# A minibinder against 8-oxo-dGTP diphosphatase

Target, 8-oxo-dGTP diphosphatase: MAMIKVTCGIIVNDEDKVFLCRRNPEKSMGGYWEFPGGKVEEGESYEECLKRELLEELDMDVRVKDHFITVQHDYGTFEIELIAFICHFQTSSFALMDHDRYEWVKVSNLLDKELAPADVPIWNSLIARVS

Starting binder, 64 residues: QNLLGRFLSKEERKEYVQSLAMKVSSRGAHFKLGQIYNKYKAKGNISREENIKMVEELEEVVKQ

Binder helices 1 and 2 meet the target around its Y75, G76 and T77 loop and its strand residues I4 and F78. Helix 2 also reaches the acidic target residues E34 and D119, while the loop between the helices runs along target K39.

All structures and binding effects here are computed, and none has been measured. Each variant is made from and compared with the current lead, initially the starting binder. Residues belong to the binder unless marked as the target's.

## Helix 1 and the edge of helix 2

A21->L enlarges a helix 1 alanine that rests against target F78. In the model, it renders the binder far less sticky toward the target. The variant has no reliable placement, possibly because leucine needs more room than this close approach allows.

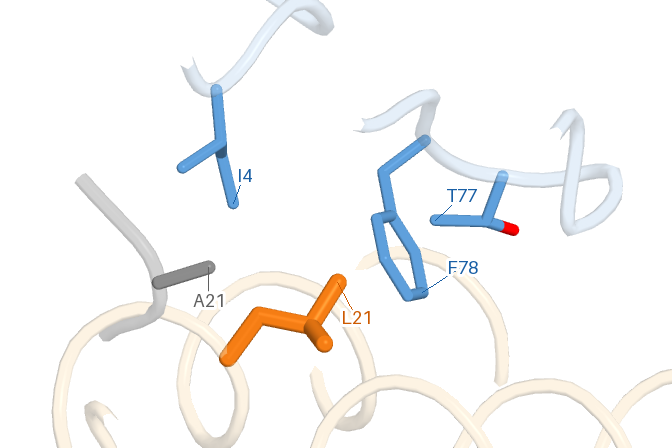
A21->L near target I4, T77 and F78, with the old side chain gray, the new one orange and target residues blue. The close-ups each come from a single predicted structure, whose polar contacts are dashed; the description keeps to bonds found in a majority of the models.

Q18->A shortens a helix 1 glutamine that lies against target T77 and hydrogen-bonds to its backbone. The prediction, in summary: a neutral change. Alanine only grazes target T77, and F31 loses contact with target M29, suggesting that these interactions contribute little.

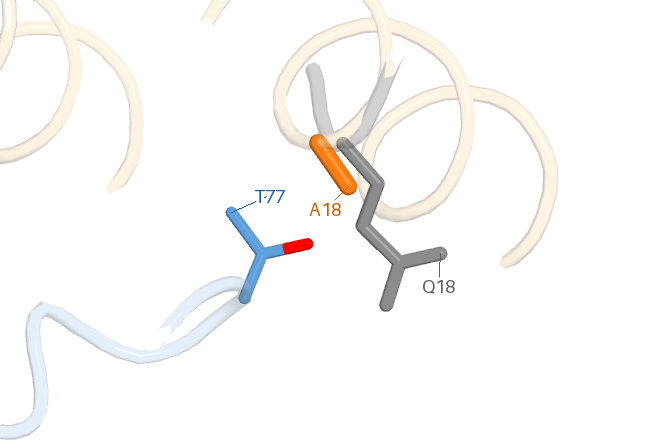
Q18->A beside target T77.

Q35->V replaces a helix 2 glutamine that just brushes target S28. The computed binding call is a large loss. The complex cannot be modelled with confidence, and the faint original contact does not explain why. Valine's poor fit in helices may contribute.

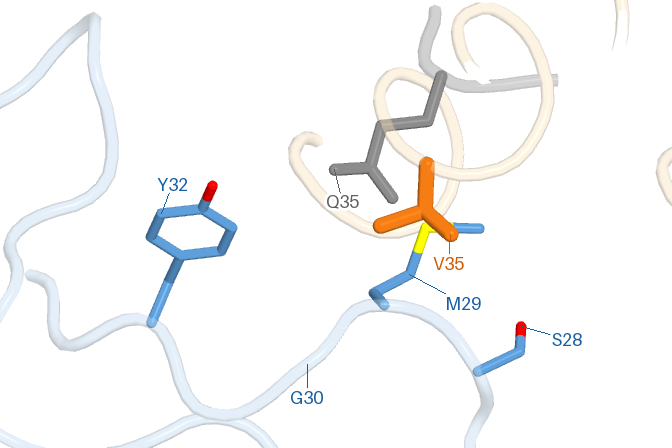
Q35->V laid onto the earlier design's pose, near target S28, M29, G30 and Y32.

K14->Y puts an aromatic ring on helix 1, where lysine hardly reaches target T77. It is predicted to make the binder stickier, and this variant becomes the current lead. Y14 settles against target T77, and the Q18 backbone gains a hydrogen bond to that residue. The broad ring probably covers the loop better, although Q18 loses its packing with target T77 and V17 with target F78.

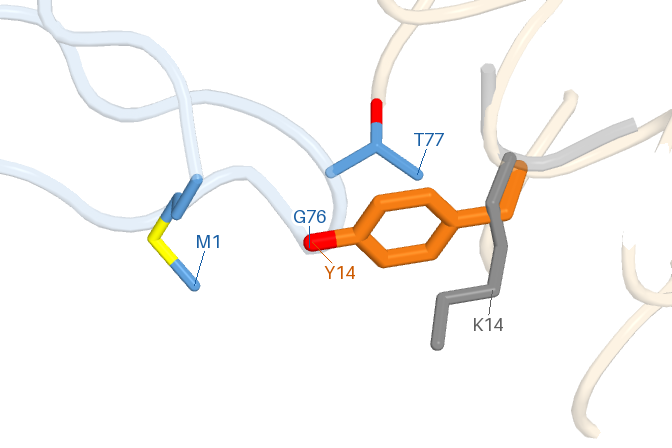
K14->Y with target M1, G76 and T77.

Q18->E charges a glutamine that now touches target A2 and hydrogen-bonds to target T77 through both side chain and backbone. The modelled result is neutral. E18 keeps its backbone bond, while its side chain bonds to the backbone of target A2 instead, plausibly an even trade.

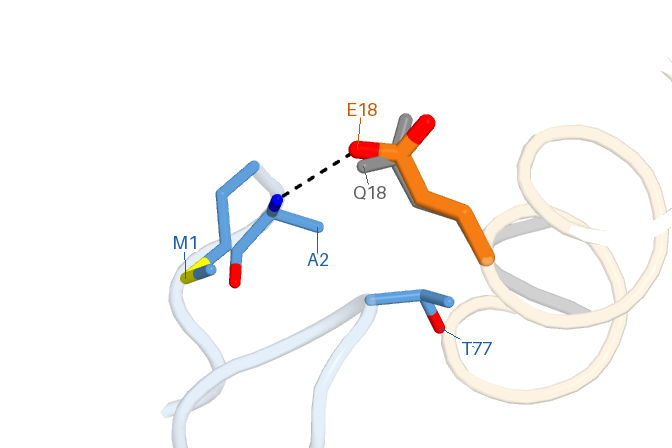
Q18->E with target M1, A2 and T77.

## The acidic site and the surface around target F78

R27->M removes a helix 2 arginine that forms salt bridges with target E34 and D119, bonds to the backbone of target F35, and contacts target V6, G37 and L82. The predicted binding call is a large loss. No dependable arrangement emerges, probably because methionine supplies neither the charge nor the hydrogen-bond donors that suit this acidic site.

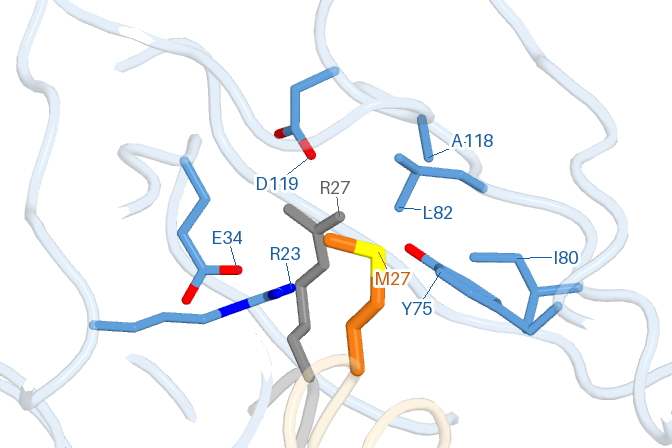
R27->M among target E34, L82, A118 and D119.

L33->I moves the branch point of a helix 2 side chain that leans on target F78. In the model, this leaves the binder less sticky. I33 still meets target F78, and V17 gains contact with target T77, so the contacts do not explain the decline. Branching next to the backbone may suit the helix less well.

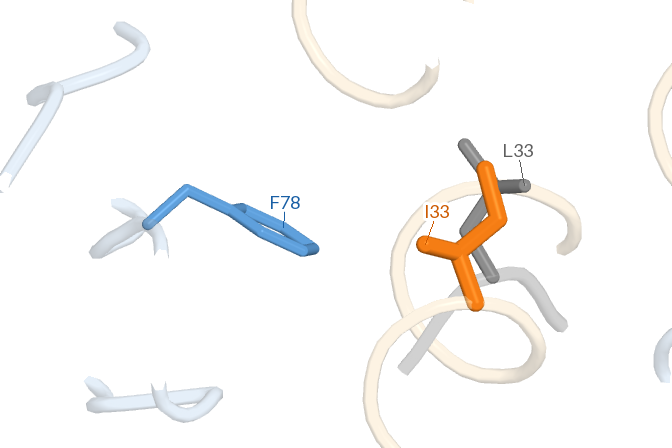
L33->I beside target F78.

G28->Y, F31->Y and E57->W come together. In helix 2, G28 skims target R23 and F31 sits against target Y32, Y75 and P117; E57 in helix 3 has no lasting target contact. Summary of the prediction: a large setback. The binder's position becomes uncertain. Crowding from a ring in place of glycine is plausible, but no single mutation can be blamed.

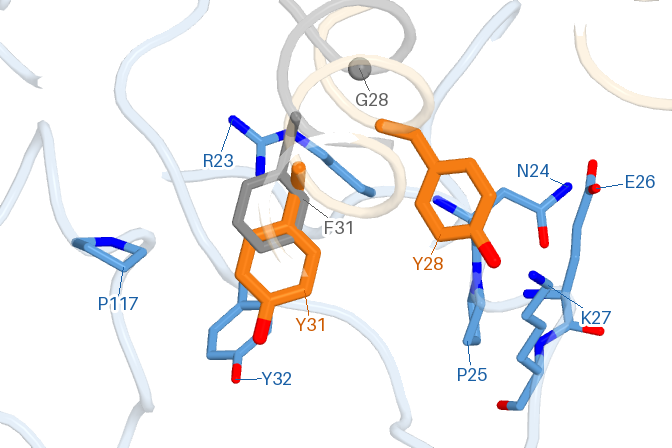
G28->Y and F31->Y laid onto the earlier design's pose, near target R23, Y32 and P117.

A21->E places a carboxylate where alanine meets target F78. The computed binding call is a large loss, with no trustworthy model of the complex. Burying a charge could be costly, but the similar result with leucine suggests that size is the shared problem.

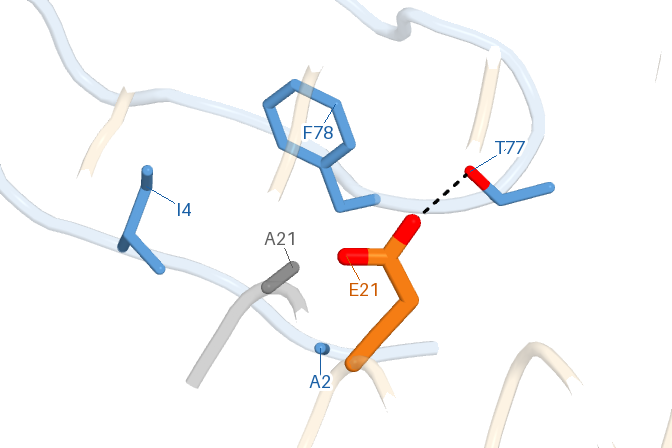
A21->E with target A2, I4, T77 and F78.

## The rim and the connecting loop

Y14->K, Q18->E and K32->R alter both contact helices. Y14 rests on target T77, Q18 contacts target A2 and bonds to target T77, and K32 has no steady partner. Together they are predicted to make the binder less sticky. The K14 backbone and E18 bond to target T77, and R32 meets target S28. Losing the tyrosine is a likely cause, since it helped alone and Q18->E was neutral, but K32->R is not tested separately.

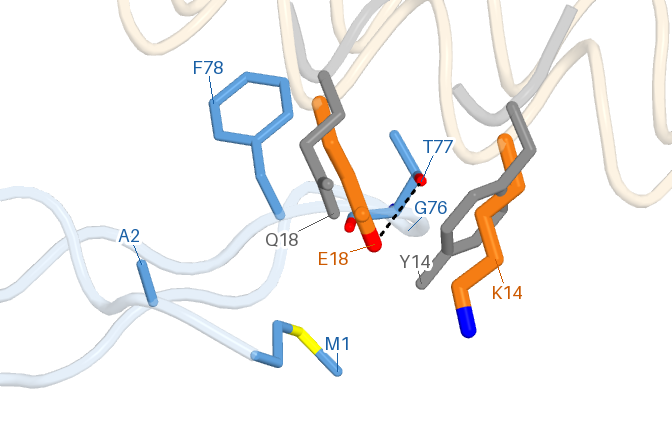
Y14->K and Q18->E near target M1, A2 and T77.

K39->R exchanges basic residues at a helix 2 position with no persistent target contact. The computed summary is a neutral change. Arginine also finds no steady partner, although S25 gains a hydrogen bond to target E41. Keeping the same charge away from the interface probably disturbs little.

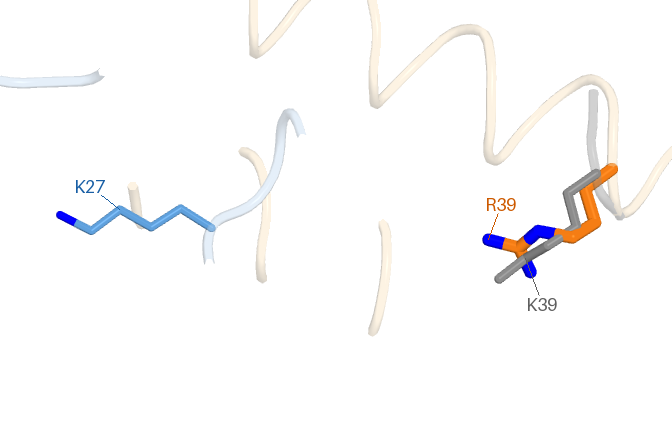
Binder K39->R with target K27.

M22->L, S25->D and K53->E span helix 1, the loop and helix 3. M22 touches target I4, both M22 and S25 bond through their backbones to target K39, and K53 has no regular target contact. The predicted binding call is a gain, and all three mutations join Y14 in the current lead.

L22 keeps methionine's contacts, while D25 only brushes target R23 and K39. Y14 gains a bond to the backbone of target M1, R27 meets target A118 and K32 meets target M29, though R27 and H30 lose some other packing. Aspartate may complement its basic neighbours, but the credit cannot be divided among the mutations.

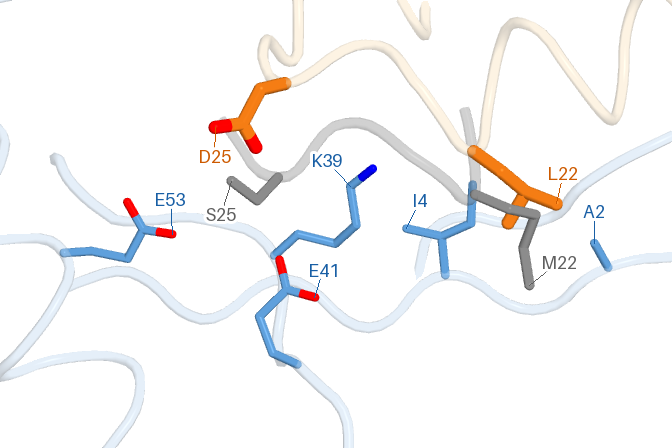
M22->L and S25->D with target I4, K39, E41 and E53.

## The contact faces of helices 1 and 2

V17->I enlarges a helix 1 valine that now lies against target T77 and F78. In the model, it renders the binder less sticky. Although larger, I17 only grazes both residues, and N38 loses its bond to the backbone of target Y75. The extra bulk may shift how the helices sit.

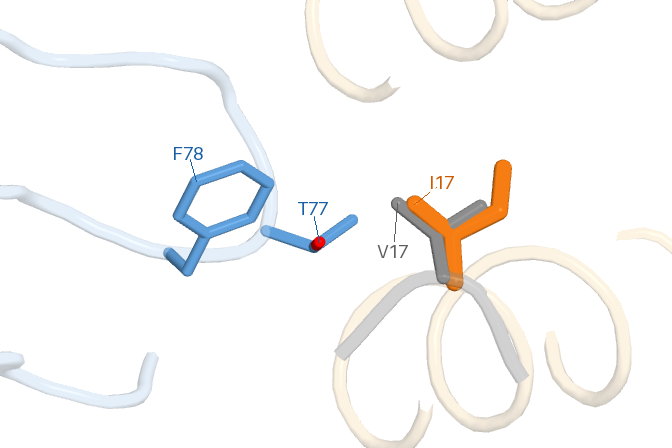
V17->I beside target T77 and F78.

R27->M returns in the current lead, where arginine retains its salt bridges to target E34 and D119 and its bond to the backbone of target F35. The prediction, in summary: a large setback. Again the binder cannot be placed reliably, suggesting that gains elsewhere do not replace this polar network.

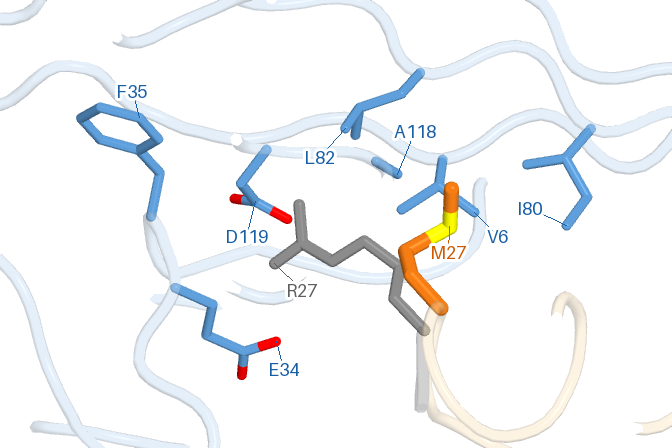
R27->M with target E34, F35, L82 and D119.

Q18->E also returns, with glutamine touching target A2 and bonding to the backbone of target T77. The computed binding call is no change. E18 bonds to the backbone of target A2 and, through its own backbone, to target T77. The position appears tolerant, and the current lead keeps glutamine.

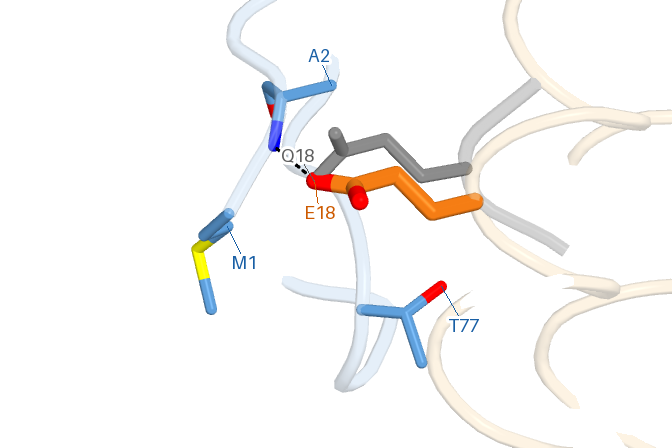
Q18->E near target M1, A2 and T77.

A21->R puts a long, positive side chain at alanine's contact with target F78. It is predicted to make the binder far less sticky, and no convincing complex results. Hydrophobic, acidic and basic replacements all fare similarly, which points to a lack of space.

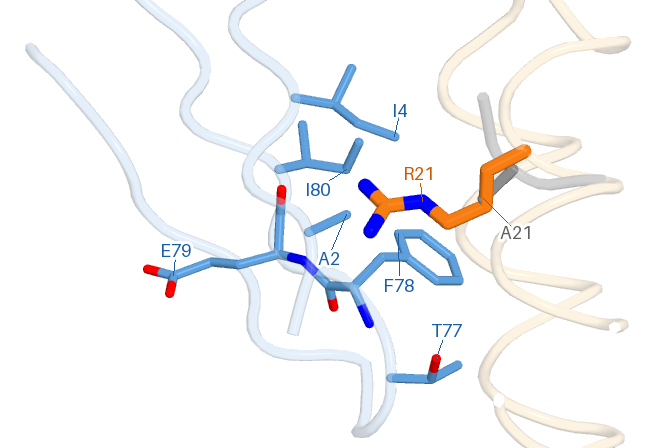
A21->R laid onto the earlier design's pose, near target I4, F78 and I80.

Y14->L, V24->T and R27->M are combined. Y14 contacts target M1 and T77, the backbone of loop residue V24 bonds to target K39, and R27 pairs with target E34 and D119. The modelled result is a large setback, with the binder's placement unresolved. Losing arginine is probably sufficient, so little can be inferred about the other two mutations.

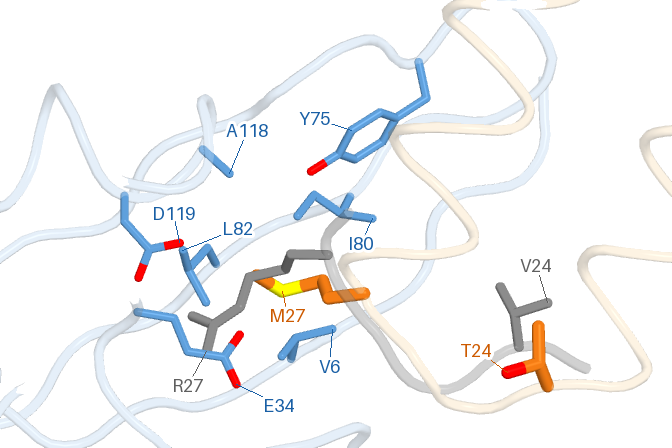
V24->T and R27->M with target E34, L82, A118 and D119.

Y37->H shrinks a helix 2 ring that covers target G76 and T77. The predicted binding call is a large loss. H37 keeps only target T77, Y14 loses target M1 and T77, and N38 loses its bond to target Y75. Despite new packing by L22 and H30, the smaller ring seems to loosen the hold on this target loop.

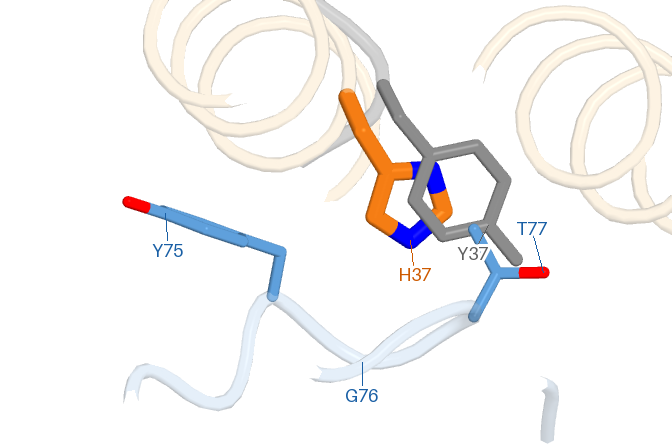
Y37->H along target Y75, G76 and T77.

H30->Y enlarges a helix 2 ring that sits against target F78 and I80. In the model, it renders the binder stickier, and this variant becomes the current lead. Y30 keeps both contacts and adds target I4 and Y75, probably filling the hydrophobic patch more completely. D25 now rests against target G38 and K39 and bonds to the latter's backbone, while N38 loses its bond to target Y75.

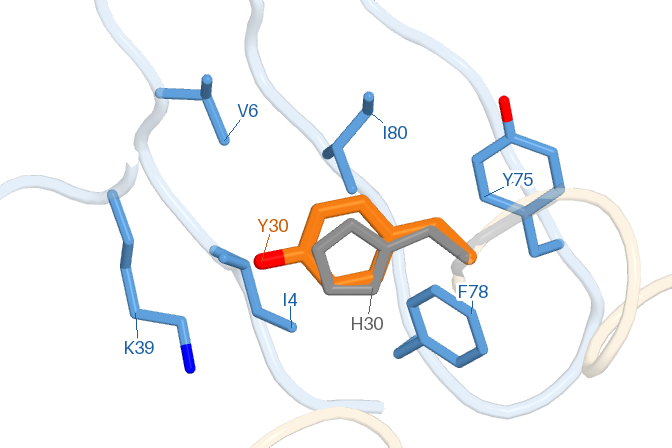
H30->Y among target I4, Y75, F78 and I80.

## The whole interface

The best design carries K14->Y, M22->L, S25->D, H30->Y and K53->E. It is predicted to bind far better than the starting binder, and its interface is modelled with confidence.

Final binder: QNLLGRFLSKEERYEYVQSLALKVDSRGAYFKLGQIYNKYKAKGNISREENIEMVEELEEVVKQ

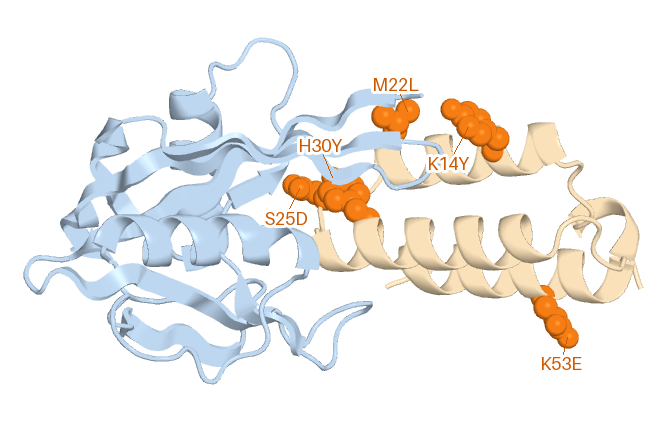
The final complex, with the target pale blue, the binder pale orange and side chains that differ from the start as orange spheres.

The predictions favor a positive anchor beside a closely fitted hydrophobic surface. Arginine at binder position 27 supplies the anchor, pairing with target E34 and D119. Tyrosine at 30 suits the patch formed by target I4, Y75, F78 and I80, and tyrosines at 14 and 37 cover the loop around target T77. Near target T77 and F78, the preferred binder residues are a small alanine at 21, valine at 17 and leucine at 33.

L22, D25 and E53 are favored only as a set, and D25 lies near the like charge of target E53, a possible cost. Binder position 18 tolerates alanine or glutamate, and 39 accepts arginine. The predictions argue against valine at 35, isoleucine at 17 or 33, and the combination of Y28, Y31 and W57. At the main contacts, the changes to avoid are added bulk at 21, a smaller ring at 37 and loss of the arginine at 27.